# Antibody Fv variants against a DUF2283 domain-containing protein

Target, DUF2283 domain-containing protein: MNESIEVTYYIKTLEGLFLTNIPKEPSDATYHASRPREYNGLENVNVDWEKHLVVVIETITHKKYKTVSPSELEVIESD

Starting Fv, numbered sequentially along each chain: VH: EVQLVQSGPELKKPGASVKVSCKASGYTFTDHAINWVRQAPGQGLEWMGWIETDDGEPTYADDFKGRFVFSLDTSVSTAYLQISSLKAEDTAVYYCERLSETSNWGQGTLVTVSS VL: DIQVTQSPSSLSASVGDRVTITCITSTDVDSFLNWYQQKPGKVPKLLISGGSRLKPGVPSRFSGSGSGTDFTLTISSLQPEDVATYYCLQVGPDYRTFGQGTKVEIK

All structures here are computed, and every binding outcome is a prediction from a modeled interface, not a measurement.

## Light-chain P93H

Light-chain P93, in CDR-L3, packs against target F18. The P93H variant is predicted to bind more avidly than the starting design and becomes the parent. H93 keeps no stable target contact, so the contacts do not explain the gain.

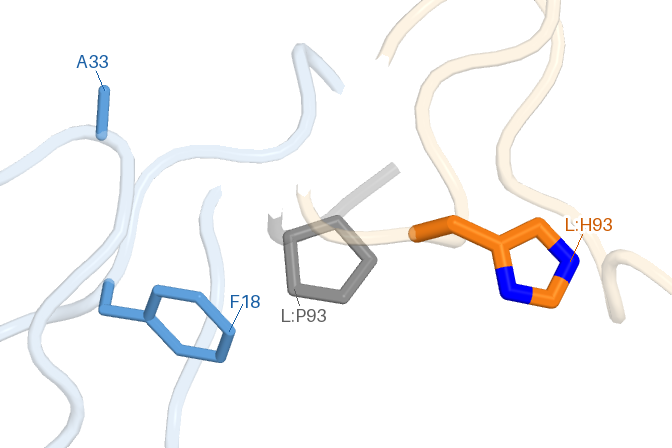
Light-chain P93H near target F18 and A33, with the old side chain gray, the new one orange and target residues blue. Only one of the repeated predictions is pictured each time, with dashes for its possible hydrogen bonds; the text follows the consensus of the predictions, so the two can differ.

## Heavy-chain D31Q

Heavy-chain D31, in CDR-H1, only grazes target Y31. The binder bearing D31Q is predicted to engage the target more tightly than the parent and replaces it. Q31 hydrogen-bonds to the backbone of target S27, D28 and A29, packs against T30 and pairs backbones with Y31. A longer side chain that can donate hydrogen bonds probably suits this exposed backbone, outweighing salt bridges lost elsewhere.

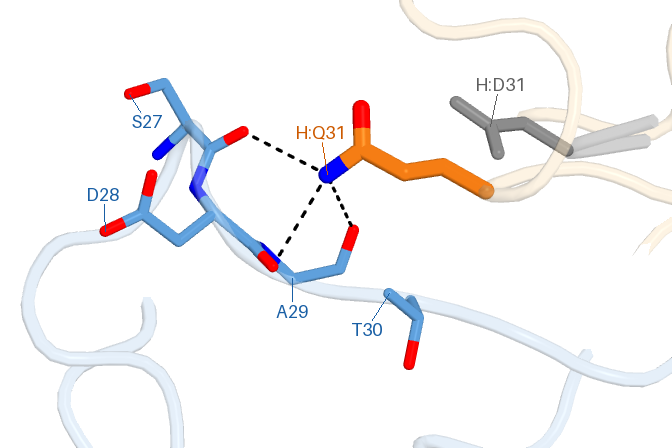
Heavy-chain D31Q beside target S27, D28, A29 and T30.

## Heavy-chain E52D

Heavy-chain E52, in CDR-H2, rests on target H32 and A33 and hydrogen-bonds to the A33 and S34 backbone and the S34 side chain. Relative to the parent, E52D is expected to bind far worse and is dropped. D52 retains target H32 and the A33 backbone bond but loses S34. The charge is unchanged, which suggests that reach matters.

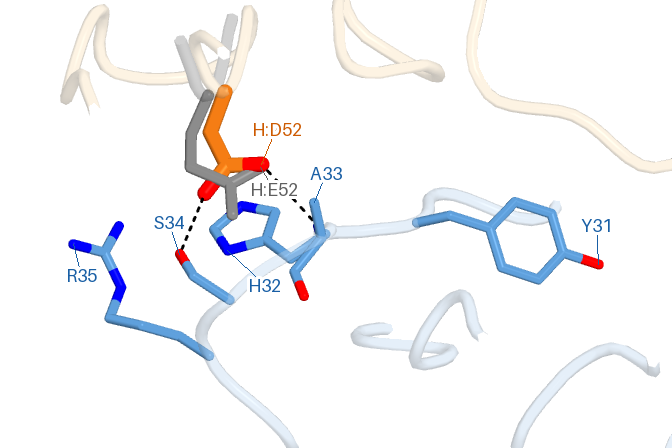
Heavy-chain E52D beside target Y31 through R35.

## Light-chain S49R

Light-chain S49, a framework residue, lies against target L14 and E15 and hydrogen-bonds to E15. As I read the model, S49R is a large loss for binding, and the parent stays. No reliable pose emerges. Arginine could in principle pair with E15, but may be too bulky here.

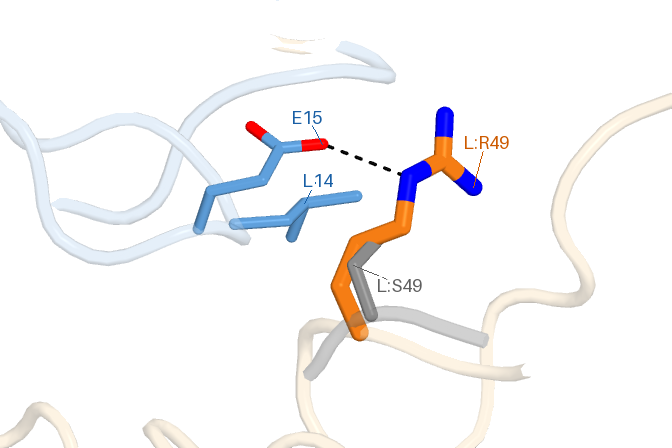
Light-chain S49R near target L14 and E15.

## Light-chain S49N

A smaller polar residue now replaces the same serine against target L14 and E15. S49N is a large predicted loss for binding and is discarded. N49 touches L14 but loses E15, and light-chain G50 loses its backbone bond to L14. Both replacements suggest little room beyond serine.

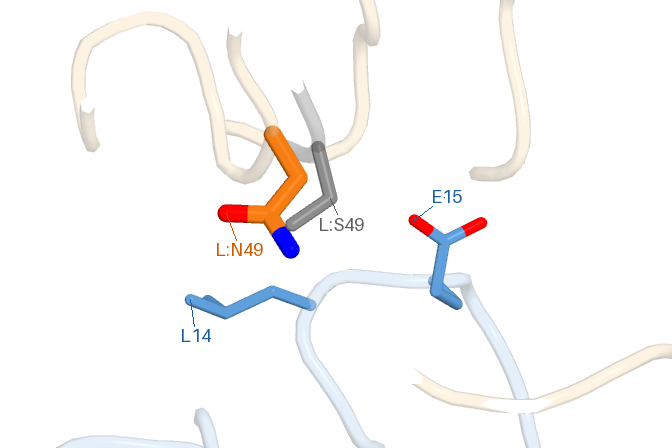
Light-chain S49N near target L14 and E15.

## Light-chain S31R and V91A

Light-chain S31, in CDR-L1, brushes target L53, while V91, in CDR-L3, packs against target E15. Together, S31R and V91A are predicted to favor complex formation, and both enter the parent. R31 packs against L53, and A91 only skims target K12, E15 and G16. Light-chain N34 gains a bond to the E15 backbone, and light-chain R96 shifts its backbone bond from E15 to G16. Added packing and room for the target loop may both help, but neither edit is isolated.

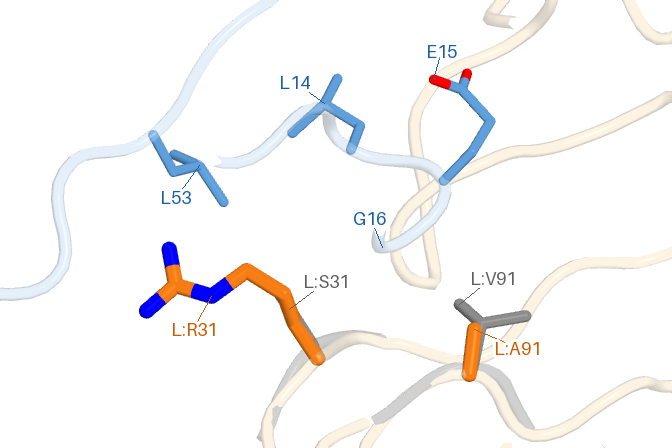
Light-chain V91A and S31R with target L14, E15, G16 and L53.

## Light-chain R53Q

Light-chain R53, in CDR-L2, lies on target L14 and hydrogen-bonds to the target E50 backbone. The R53Q variant is expected to bind about as well as the parent, which stays. Q53 keeps only the L14 packing, so the charge and the E50 bond seem dispensable.

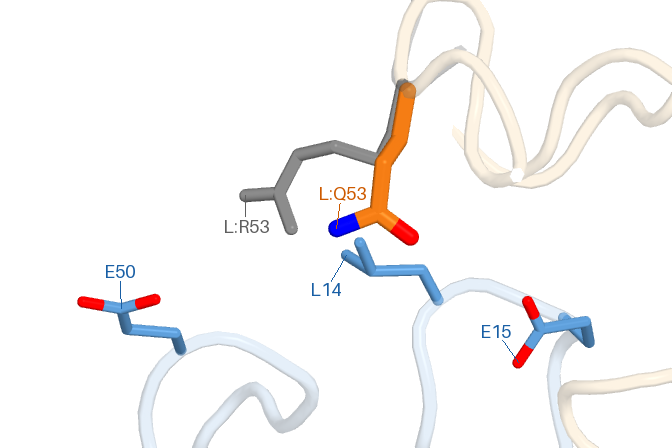
Light-chain R53Q near target L14, E15 and E50.

## Heavy-chain E52W and L99K

Heavy-chain E52 holds the target loop from H32 to S34, and L99, in CDR-H3, packs against target L17. The binder bearing E52W and L99K is expected to engage the target far less tightly than the parent and is dropped. The model settles on no trustworthy pose. Lost loop bonds or a charge against leucine could each be responsible.

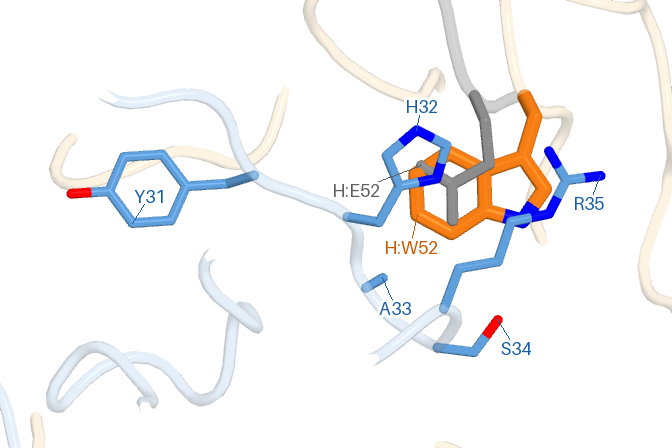
Heavy-chain E52W near target Y31 through R35.

## Heavy-chain E101R

Heavy-chain E101, in CDR-H3, packs against target K51 and forms a salt bridge with it. Relative to the parent, E101R is predicted to bind worse and is not kept. R101 touches target T13, E15 and K51, but puts positive charge beside that lysine. Trading attraction for repulsion plausibly outweighs the extra packing.

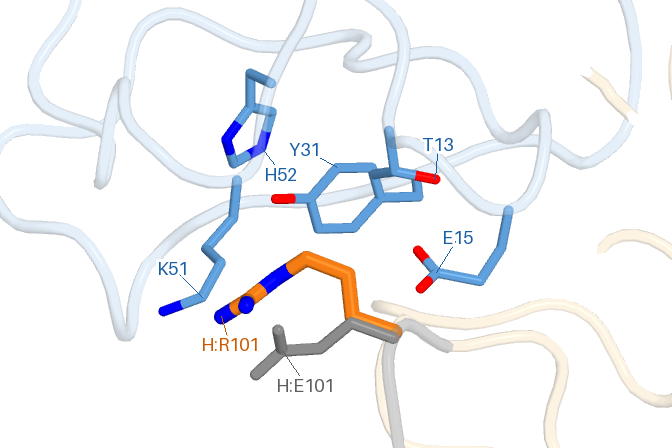
Heavy-chain E101R with target T13, E15 and K51.

## Heavy-chain H32Y

Heavy-chain H32, in CDR-H1, packs against target Y31. My reading of the prediction is that H32Y is a non-event for binding, so the parent stands. Y32 keeps that packing, although heavy-chain Q31 loses its bond to target D28 and E52 its bond to the target S34 side chain. Either ring appears adequate.

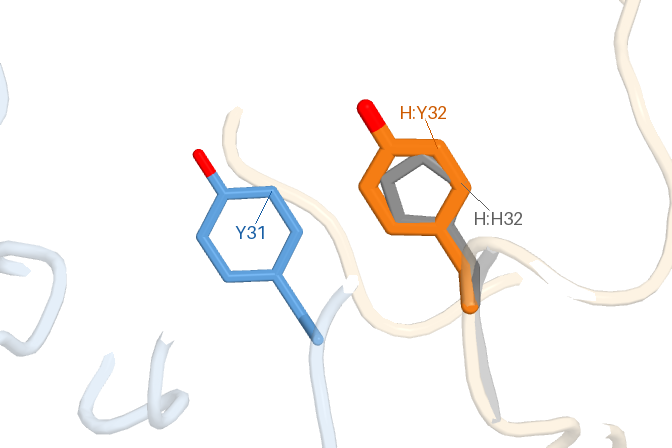
Heavy-chain H32Y beside target Y31.

## Heavy-chain Q31L and light-chain G50A

Heavy-chain Q31 bonds to the target backbone from S27 to A29, and light-chain G50, in CDR-L2, pairs backbones with target L14. Q31L with G50A is a large computed loss for binding, and neither is retained. L31 keeps target T30 and Y31, but its nonpolar side chain cannot bond to S27 through A29. A50 keeps its bond and packs against L14, which light-chain F32 no longer touches. The missing glutamine bonds are a plausible cause, though alanine may contribute.

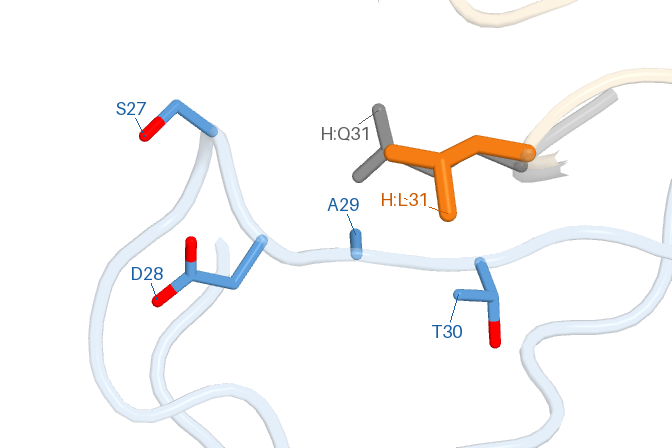
Heavy-chain Q31L beside target S27, D28, A29 and T30.

## Heavy-chain E52W and light-chain R96T

Heavy-chain E52 bonds to target A33 and S34, and light-chain R96, in CDR-L3, to the target G16 backbone. E52W with R96T is expected to disfavor complex formation strongly, so the parent remains. The pose is too uncertain to interpret. Both edits remove side chains that bond to target backbone, and their effects cannot be separated.

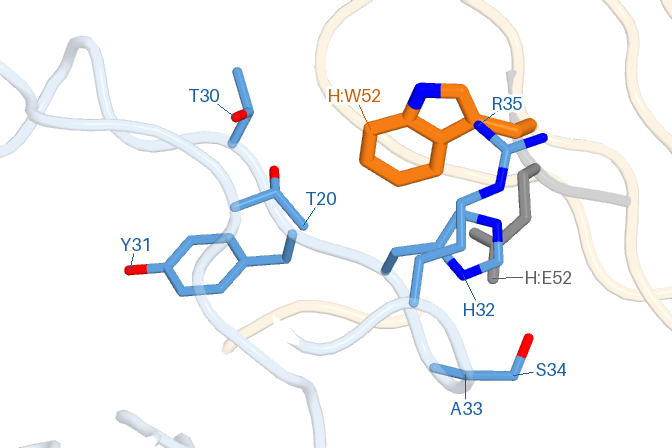
Heavy-chain E52W near target T20 and T30 through R35.

## Heavy-chain L99F

Heavy-chain L99 sits against the target strand residue L17. The L99F variant is predicted to bind less avidly than the parent and is set aside. F99 keeps L17 and also reaches target E15. No lost contact explains the result, though a rigid ring beside that acid may fit poorly.

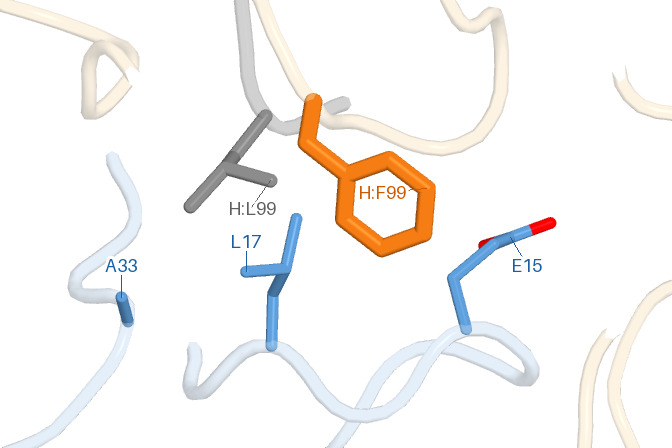
Heavy-chain L99F with target E15, L17 and A33.

## Heavy-chain E101Q and light-chain G50D

Heavy-chain E101 pairs with the charge of target K51, and light-chain G50 with the backbone of target L14. The binder bearing E101Q and G50D is modeled to engage the target less tightly than the parent and is dropped. Q101 touches target T13 and E15 and bonds to the K51 backbone, without a salt bridge. D50 keeps its bond and packs against L14, which light-chain F32 again loses. The missing salt bridge fits the E101R result, but G50D may share the cost.

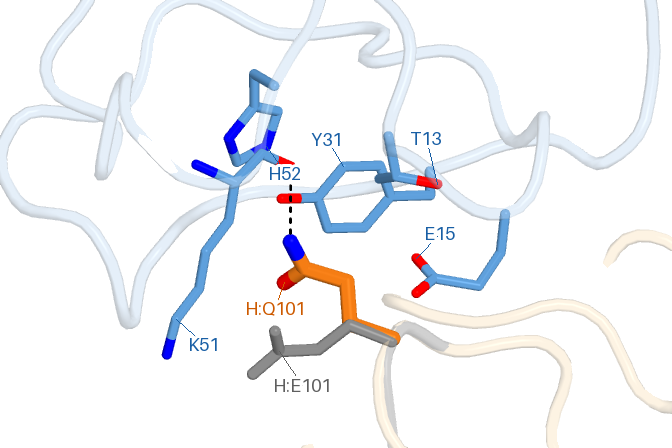
Heavy-chain E101Q with target T13, E15 and K51.

## Heavy-chain E52W and light-chain F32W

Heavy-chain E52 grips target H32 through S34, while light-chain F32, in CDR-L1, packs against target K12, L14, G16 and L53. Relative to the parent, E52W with F32W is predicted to bind far worse, and neither edit is kept. W32 preserves that packing, adds target V55 and bonds to the T13 backbone. W52 contacts target Y31 and H32 but abandons A33 and S34, and heavy-chain Q31 loses its bonds to target S27 through A29. Every E52W variant fares badly, making it the likelier cause, although it is never tested alone.

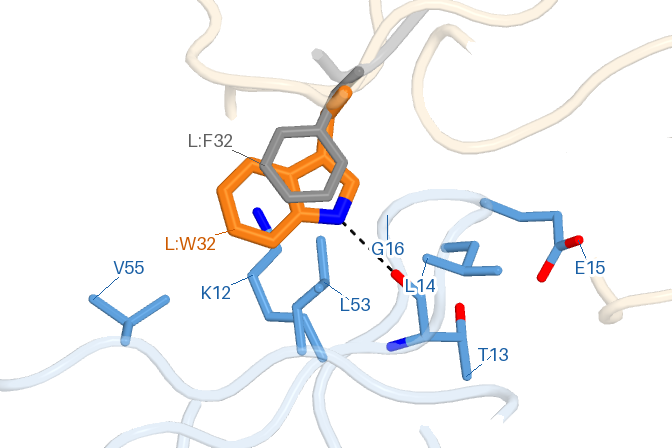
Light-chain F32W with target K12 through G16, L53 and V55.

## Heavy-chain W50H

Heavy-chain W50, in CDR-H2, rests on target A33. The way I see the model, W50H is a non-event for binding, and the parent is unchanged. H50 keeps A33 and hydrogen-bonds to target S34, while light-chain R96 gains a bond to the A33 backbone. These polar contacts may offset the smaller ring.

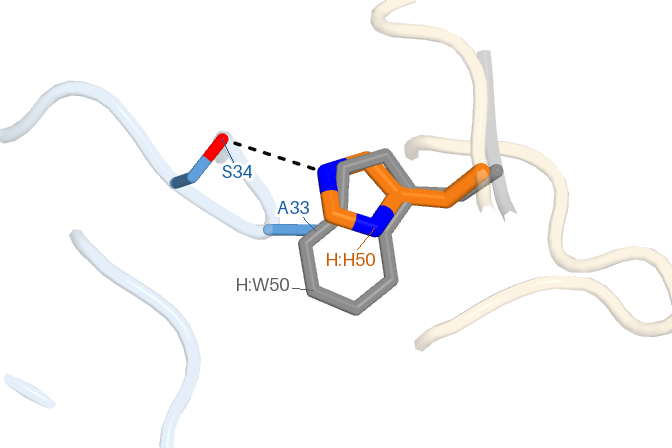
Heavy-chain W50H beside target A33 and S34.

## Heavy-chain E52R and light-chain R53K

Heavy-chain E52 bonds to target A33 and S34, and light-chain R53 contacts target L14 and E50. E52R with R53K is a predicted loss for binding and is not adopted. R52 bonds to the target S34 and R35 backbone, but loses A33 and brings like charge close to R35. K53 keeps only L14, as the neutral R53Q variant does, which points toward E52R as the cause.

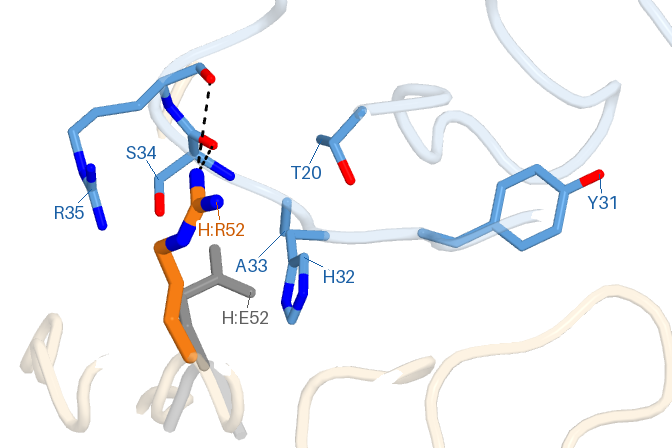
Heavy-chain E52R near target T20 and Y31 through R35.

## What this target wants

The best design combines heavy-chain D31Q with light-chain S31R, V91A and P93H. Its modeled interface is confident, and it is predicted to bind far better than the start.

Final Fv: VH: EVQLVQSGPELKKPGASVKVSCKASGYTFTQHAINWVRQAPGQGLEWMGWIETDDGEPTYADDFKGRFVFSLDTSVSTAYLQISSLKAEDTAVYYCERLSETSNWGQGTLVTVSS VL: DIQVTQSPSSLSASVGDRVTITCITSTDVDRFLNWYQQKPGKVPKLLISGGSRLKPGVPSRFSGSGSGTDFTLTISSLQPEDVATYYCLQAGHDYRTFGQGTKVEIK

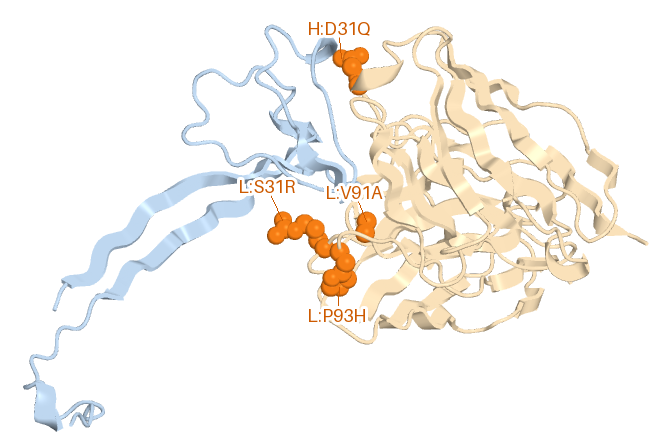
The final complex, with the target pale blue, the binder pale orange and side chains that differ from the start as orange spheres.

Along target S27 through R35, the predictions favor polar side chains that reach the backbone: glutamine at heavy-chain 31 and glutamate at heavy-chain 52. Heavy-chain D55 and E57 pair with target R35, though neither is varied. Heavy-chain 32 and 50 tolerate other rings.

Around target K12 through L17, they favor a close fit, with serine at light-chain 49, leucine at heavy-chain 99, and light-chain R31 with A91. Light-chain F32 and G50 provide packing and a backbone bond there, while light-chain 53 tolerates glutamine. Target K51 appears to prefer an acid at heavy-chain 101, and histidine is favored over proline at light-chain 93 for unclear reasons.

The predictions argue against enlarging light-chain S49 or heavy-chain L99, shortening or enlarging heavy-chain E52, and placing positive charge beside target K51 or R35.